Client: The target is VapC, a bacterial ribonuclease, and I have a 92-residue minibinder for it.

Target sequence: MLVDTDILIDYLRGNSHAVHYLETNVNLISISSVTVAELFQGVREGEERTRLSTTLSAFTVLPLTEEIAQTAGLYRRDFRSSIGCGLADCMIAATASHHNLELVTLNAKHFGMLPNVTIPYSKG

Starting binder: SNVTTKGSLKNGEVDVTLVDKEAGFTIKARLKDGEMELRYFDKNDNEVSEKDLLELDKVPRARLKKAKMLVALKLLRVAMKDDNGDEEEEVQ

Modelled complex:
Amino acid sequence: MLVDTDILIDYLRGNSHAVHYLETNVNLISISSVTVAELFQGVREGEERTRLSTTLSAFTVLPLTEEIAQTAGLYRRDFRSSIGCGLADCMIAATASHHNLELVTLNAKHFGMLPNVTIPYSKG
Amino acid sequence: SNVTTKGSLKNGEVDVTLVDKEAGFTIKARLKDGEMELRYFDKNDNEVSEKDLLELDKVPRARLKKAKMLVALKLLRVAMKDDNGDEEEEVQ
């Protein structure tokens, strides 16, 4: 499964639903290079950045290849008016599509172009 | 469950311990100064290699893989907690 950034943010904040879901399904977790970028955009310089880099090295990170980037651009072109997804969401969607992965997210409305999207828990 | 994890962040060092009582092993992970070290222990608390757990103690590969991934997930959460104070957290 490809885990969207919002699920990981909930996990890092200690949200019990995110913790339970990710720990139960831990052997299936993959993340996009886009999710890596989204985590680093908020990181504090110094030890926090180094710790983030080192801990993420233990995860399966799926790269944003040229083929995936092309697909993401076409998703943005085709769905920006109907779905309202941003380019980052389109890149995550294209990663899931390229690898034939279930996408796990709280924002399923942004991923209507995908056939296999799971909302693992409610936002509350 | 027979699998437990504990994590702490103290003085810039992240420590995570996973114990799998049923399969008879422990993983200790340390993150300090940007370096990660994983250490493996058998059911008798002797430090061993990952290879020895698989081959000599016959720990199932899938079970050890899941445990390593649980350690990684716990490391991420503990490492991303701000170190505004030392904090020990026990999770399952």

Where is the site?

Consultant: It is a mostly helical face of the target. Leu12, Leu22, Val26, Ile29, Leu52, Leu56 and Phe59 offer nonpolar surface, alongside Tyr11, Glu23, Arg44, Glu48, Arg51 and Thr54. The binder meets it with its second helix and nearby strands and loops. All structures and binding outcomes here are computed predictions, not laboratory measurements.

Client: What affinity change is expected from Glu35Leu/Ala72Thr/Arg77Tyr in the binder?

Consultant: None to speak of is predicted. In the helix, Thr72 keeps alanine's contact with target Phe59 and adds Ala58, while Tyr77 lies against target Tyr11 and Leu12 as arginine does. Leu35, on a strand, only grazes the target. The starting binder remains the best design so far.

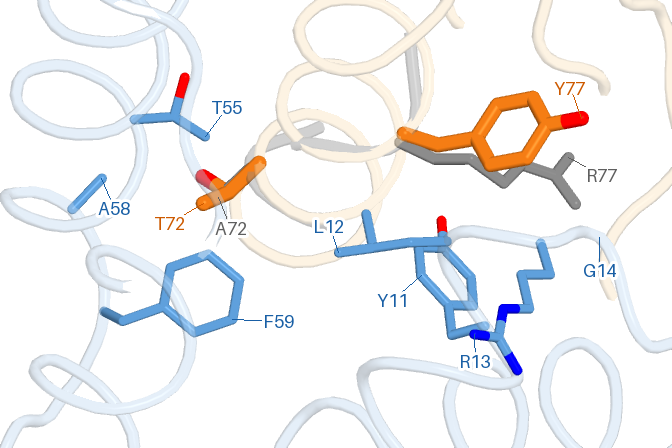
Arg77Tyr and Ala72Thr near target Tyr11, Leu12, Ala58 and Phe59, with old side chains gray, new ones orange and target residues blue. Each close-up shows one of several predicted models, with close polar atoms joined by dashes; the text counts only contacts that most of the models share.

Client: Does Leu75His retain less affinity than the best design so far?

Consultant: Yes, it is predicted to retain less. This helix position goes from brushing target Thr55 to hydrogen bonding with it, but binder Leu73 loses target Ile29, and binder Leu76 loses Leu56 and Phe59. The new bond may not repay the lost packing.

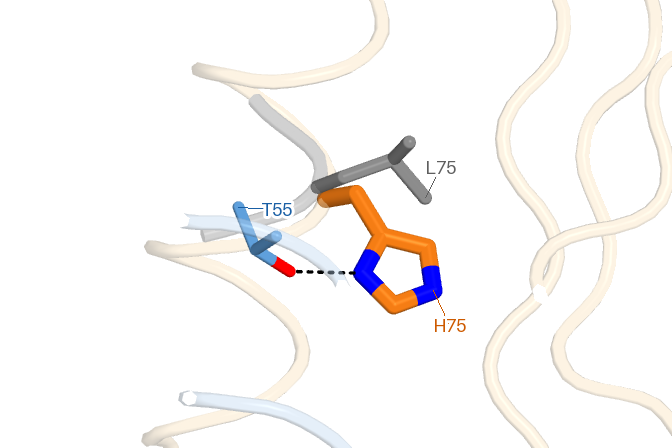
Leu75His beside target Thr55.

Client: What would you expect from Leu31Ile/Leu73Gln/Ala79Tyr?

Consultant: Expect much weaker binding, probably. The original residues touch target Arg51, Thr54 and the nonpolar patch around Val26, whereas the mutant cannot be placed reliably. A polar glutamine may suit that patch poorly, but any of these mutations could be responsible.

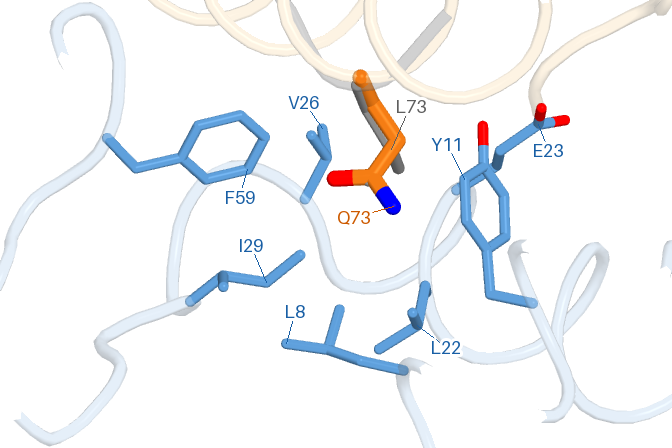
Leu73Gln laid onto the earlier pose, among target Tyr11, Leu22, Val26, Ile29 and Phe59.

Client: Does Ala79Asp/Met80Phe/Asp82Gln outperform the best design so far?

Consultant: No, it underperforms in the prediction. Asp79 trades a backbone hydrogen bond to target Arg51 for a salt bridge. Phe80 keeps target Leu12 but loses Glu48 and Leu52, perhaps fitting less well than flexible methionine. In the loop, Gln82 gives up the salt bridge to target Arg44.

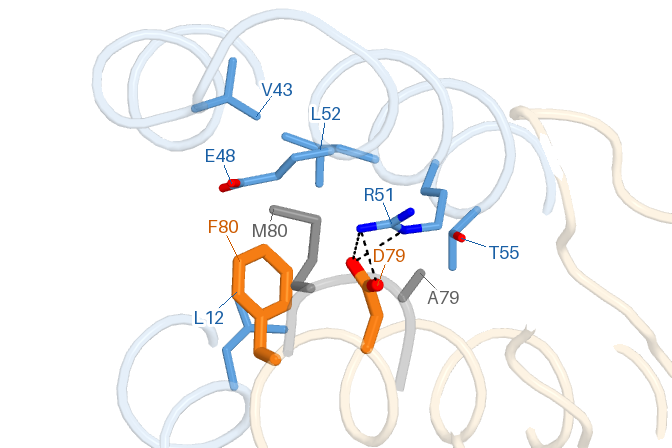
Met80Phe and Ala79Asp near target Leu12, Glu48, Arg51 and Leu52.

Client: True or false: Leu73Ile/Lys74Ala/Asp82Glu would boost affinity.

Consultant: False; predicted affinity falls sharply. Ile73 keeps target Tyr11, Leu22 and Phe59 but loses Glu23, Val26 and Ile29, so leucine's shape may matter as well as its greasiness. Glu82 also loses the salt bridge to target Arg44, while position 74 skims target Tyr11 either way.

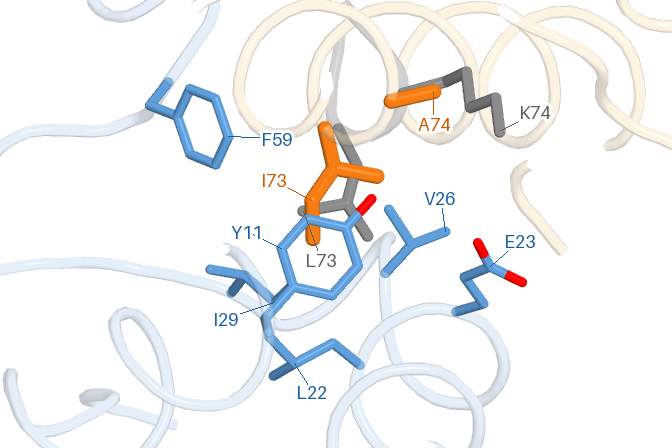
Leu73Ile and Lys74Ala near target Tyr11, Glu23, Val26 and Ile29.

Client: Any binding penalty from Asp15Asn?

Consultant: None is predicted, and no bonus either. Neither side chain at this strand position makes lasting contact with the target.

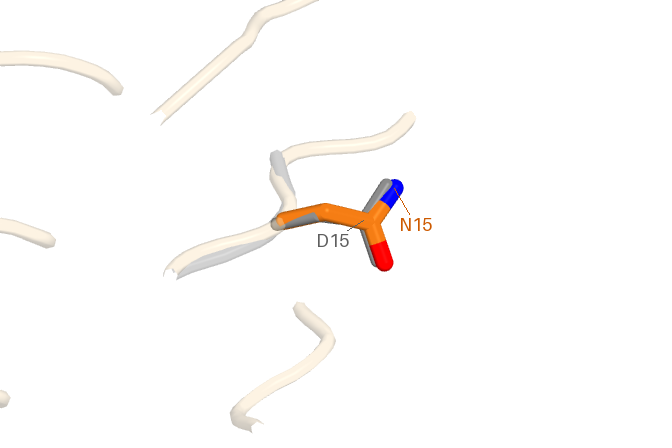
Asp15Asn, with no target residue close enough to draw.

Client: What affinity change is expected for Met36Arg?

Consultant: A predicted increase. Methionine on this strand simply rests against target Thr54, whereas arginine hydrogen bonds to the Thr54 backbone and to Ser57. Its long side chain, tipped with hydrogen bond donors, seems suited to this polar edge. Binder Met69 also gains target Phe59. This mutant becomes the best design so far.

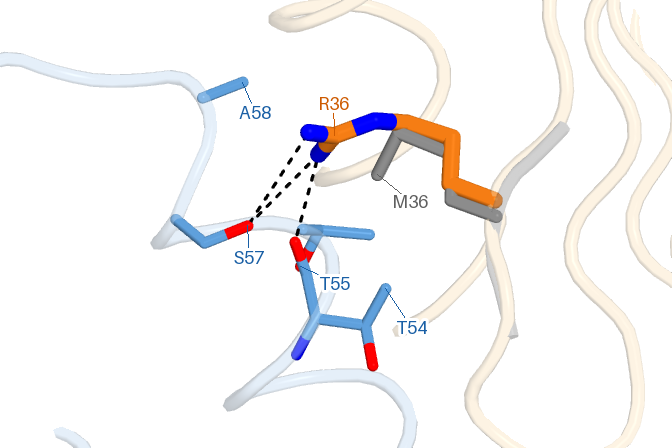
Met36Arg beside target Thr54 and Ser57.

Client: Does Leu70Ile retain less affinity than that design?

Consultant: Yes, less is predicted. Leucine at this helix position touches target Glu23 and Val26, while isoleucine keeps only Val26. Branching nearer the backbone may limit its reach, and contacts gained elsewhere do not appear to compensate.

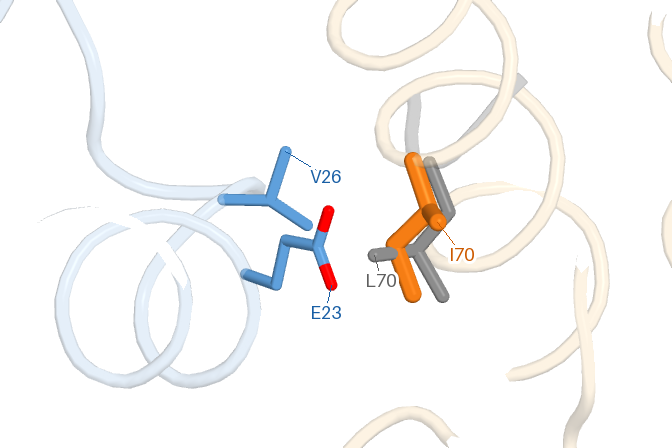
Leu70Ile beside target Glu23 and Val26.

Client: What would you expect from Gly34Ser/Glu35His/Arg77Val?

Consultant: Expect weaker binding, likely. Ser34 loses the backbone hydrogen bond to target Thr54, possibly because the loop needs glycine's flexibility. The shorter Val77 keeps target Tyr11 but not Val19, and binder Met80 loses target Leu12. Position 35 stays out of steady contact.

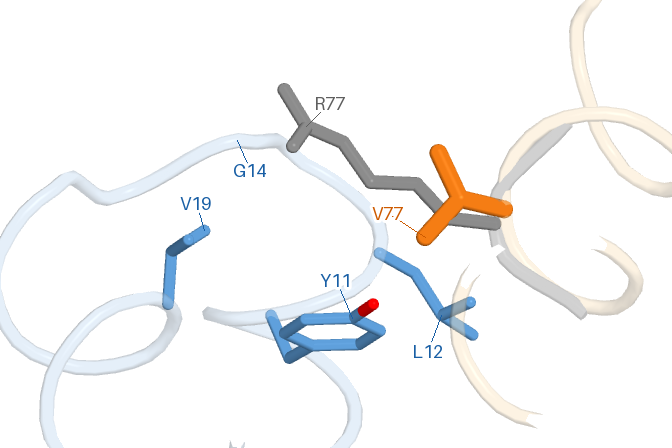
Arg77Val near target Tyr11, Leu12 and Val19.

Client: Does Leu9Ala/Arg36Glu/Ala72Lys outperform the best design so far?

Consultant: No, it is predicted to underperform badly. Glu36 touches target Thr54 but cannot donate arginine's hydrogen bonds. Lys72 meets target Ala58 instead of Phe59, whose ring may be a poor neighbor for its charged tip. Ala9 loses a faint contact with target Arg51. Their separate costs are unknown.

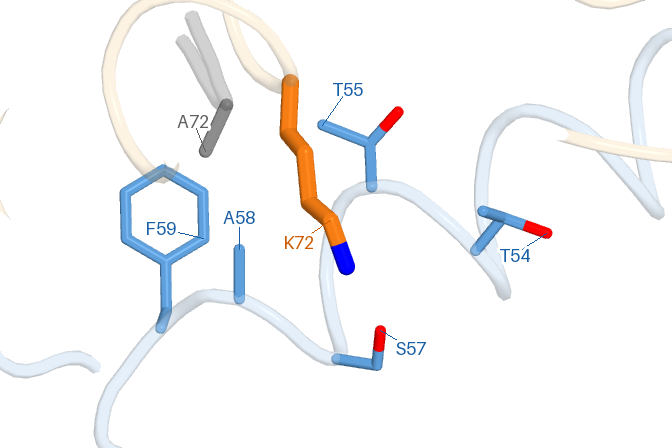
Ala72Lys near target Ala58 and Phe59.

Client: True or false: Gly12Asp/Ala72Phe/Lys81Leu would boost affinity.

Consultant: True, predicted affinity goes up. Binder Asp12 adds a salt bridge from its loop to target Arg51, although it sits near the like-charged Glu47. Phe72 covers target Ala58 as well as Phe59, plausibly a good aromatic match. Leu81, in another loop, now brushes target Arg51. The credit cannot be divided, and all are carried forward in the best design so far.

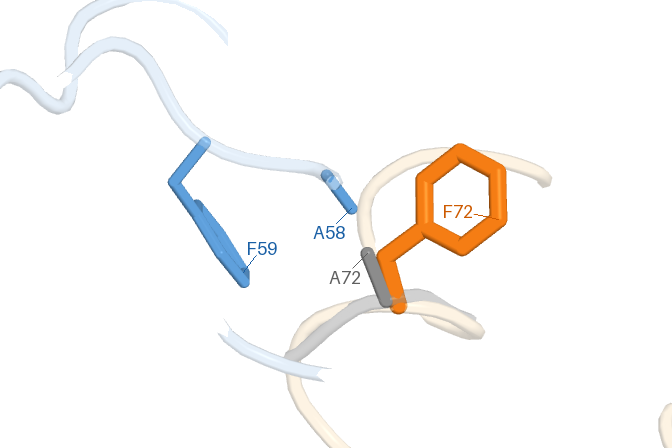
Ala72Phe against target Ala58 and Phe59.

Client: Any binding penalty from Phe72Gly/Leu73Arg/Leu81Arg?

Consultant: Yes, a heavy predicted penalty, and the binder sits differently. Gly72 loses target Ala58 and Phe59, and Arg73 keeps only Glu23 from leucine's broad footprint. Arg81 gains a backbone hydrogen bond to target Arg51, which probably cannot replace so much nonpolar packing.

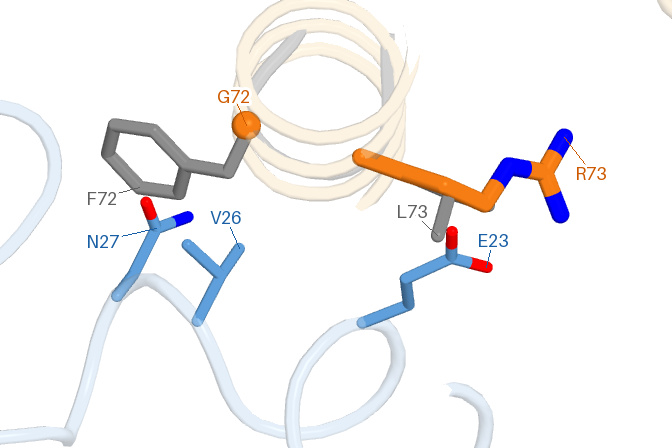
Leu73Arg and Phe72Gly near target Glu23, Val26 and Asn27, with the old binder laid onto the new pose.

Client: What affinity change is expected for Glu13Val/Glu37Lys/Glu87Asp?

Consultant: Essentially none is predicted. These strand positions have no steady hold on the target before or after, and the mutations are not kept.

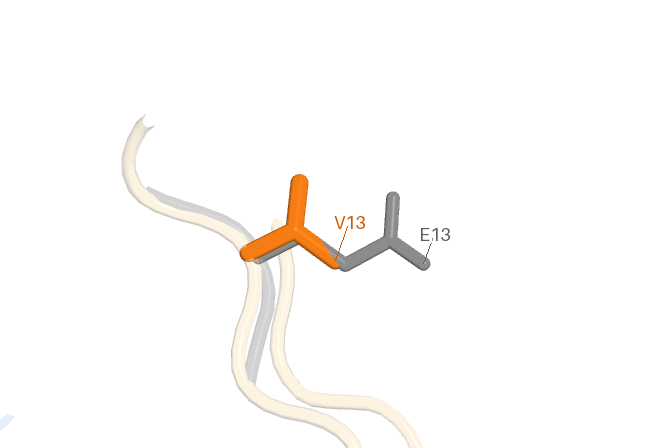
Glu13Val, with no target residue within drawing range.

Client: Does Ala79Tyr by itself retain less affinity than the best design so far?

Consultant: Yes, far less is predicted. Alanine nestles against target Arg51 and hydrogen bonds to it through the backbone; with tyrosine, no reliable complex emerges. The ring is probably too bulky here. This mutation could also suffice to explain the earlier Leu31Ile/Leu73Gln/Ala79Tyr result.

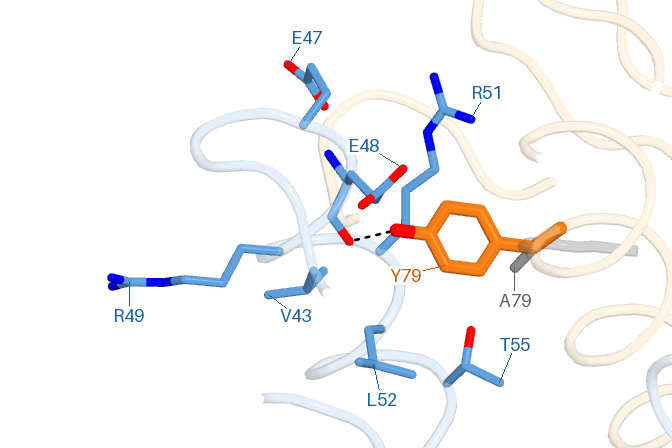
Ala79Tyr near target Glu48, Arg51, Leu52 and Thr55.

Client: What would you expect from Val3Ile?

Consultant: Expect roughly unchanged binding. Neither residue on this first strand engages the target steadily. Binder Lys66 loses target Val26, at no evident cost.

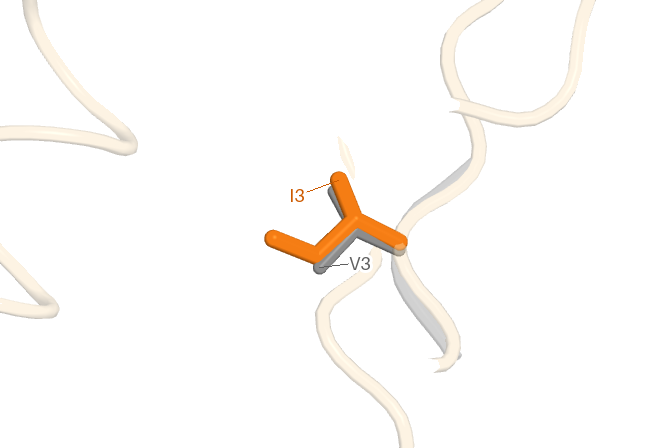
Val3Ile, with no target residue near enough to show.

Client: Does Leu31Glu/Arg36Thr/Glu89Asn outperform the best design so far?

Consultant: No, its predicted binding is far weaker. Glu31 gains a salt bridge to target Arg51 but loses Thr54, and binder Asp12 loses its own bridge to Arg51, suggesting that the acids compete. Binder Thr36 and Gly34 both lose their hydrogen bonds to target Thr54. Asn89 removes a like charge near target Glu23, but any benefit is hidden.

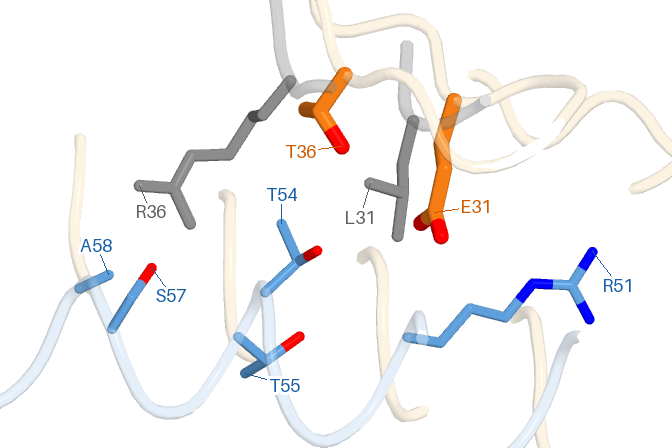
Leu31Glu and Arg36Thr near target Arg51, Thr54 and Ser57.

Client: True or false: Leu9Asp/Asp12Asn/Arg77Thr would boost affinity.

Consultant: False; predicted affinity drops steeply. The salt bridge to target Arg51 moves from binder position 12 to Asp9, replacing leucine's packing there. Thr77 hardly reaches target Tyr11 and Leu12, and binder Leu76, Ala79 and Met80 all lose contacts. The helix may be less well seated, though no single cause is isolated.

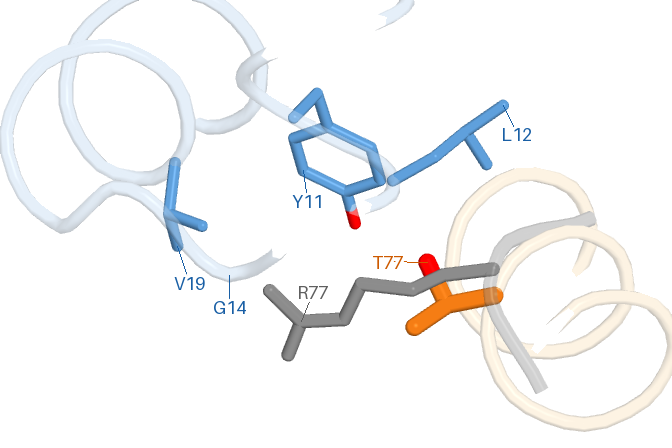
Arg77Thr near target Tyr11 and Leu12.

Client: Any binding penalty from Arg36Ser?

Consultant: Yes, a large one is predicted. Serine only grazes target Thr54, losing arginine's hydrogen bond to that backbone. As the sole mutation, it suggests that reach matters here and polarity is not enough, which also fits the threonine mutant.

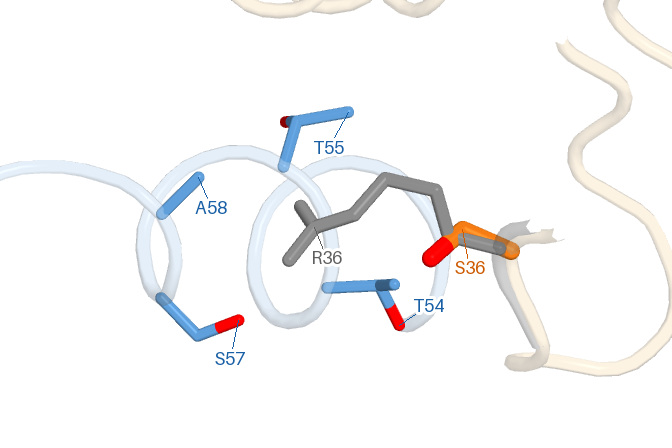
Arg36Ser near target Thr54 and Ser57.

Client: What affinity change is expected for Glu37Lys/Glu87Asp/Glu89Ser?

Consultant: An increase is predicted, and this mutant is kept. Glu89, on a binder strand, faces the like-charged target Glu23; serine hydrogen bonds to it instead. Binder Lys74 gains a salt bridge to Glu23, and Leu73 regains target Ile29. Lys37 and Asp87 make no steady contact and gave no gain alongside Glu13Val, so Glu89Ser is the likely cause, though it is not tested alone.

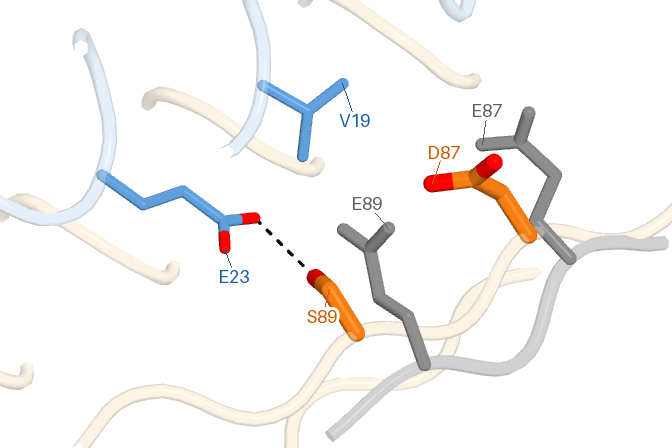
Glu89Ser and Glu87Asp, with target Val19 and Glu23.

Client: Which design is best overall?

Consultant: That last mutant, which differs from the start by Gly12Asp/Met36Arg/Glu37Lys/Ala72Phe/Lys81Leu/Glu87Asp/Glu89Ser. It is predicted to bind far better, with a confidently modelled interface.

Final binder: SNVTTKGSLKNDEVDVTLVDKEAGFTIKARLKDGERKLRYFDKNDNEVSEKDLLELDKVPRARLKKAKMLVFLKLLRVAMLDDNGDDESEVQ

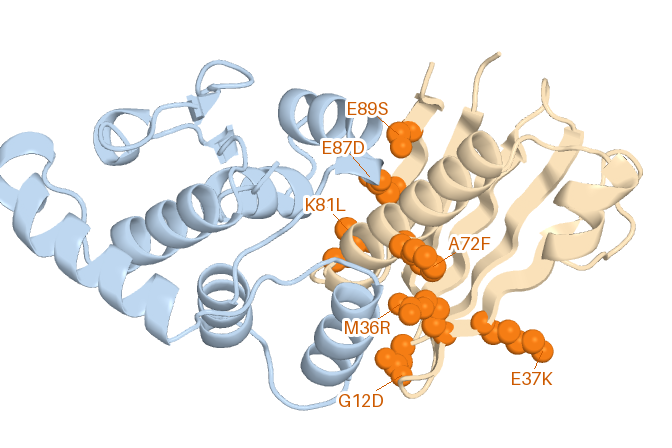
The whole final complex, target pale blue and binder pale orange, with side chains that differ from the start as orange spheres.

Client: What does this target want from a binder?

Consultant: The predictions favor a helix with a well-fitted nonpolar face. That means leucines at binder positions 70, 73 and 76 over the target surface around Val26, Phe59 and Leu12, with Phe72 against Phe59 and Met80 reaching Leu52. They favor a small alanine at 79 beside target Arg51, and a long side chain at 77 along target Tyr11.

Around that core, they favor binder Arg36 donating hydrogen bonds to target Thr54 and Ser57, supported by Gly34 and Leu31. Binder Asp12 suits target Arg51, Asp82 suits Arg44, and Ser89 and Lys74 suit Glu23. Many of these preferences come from combined mutations and are less certain than those at 36, 70 and 79.

The predictions argue against bulk at 79, a short side chain at 36, isoleucine at 70 or 73, polar residues at 73, and an acid facing target Glu23. Above all, avoid gaining a salt bridge or hydrogen bond at the expense of the helix's packing.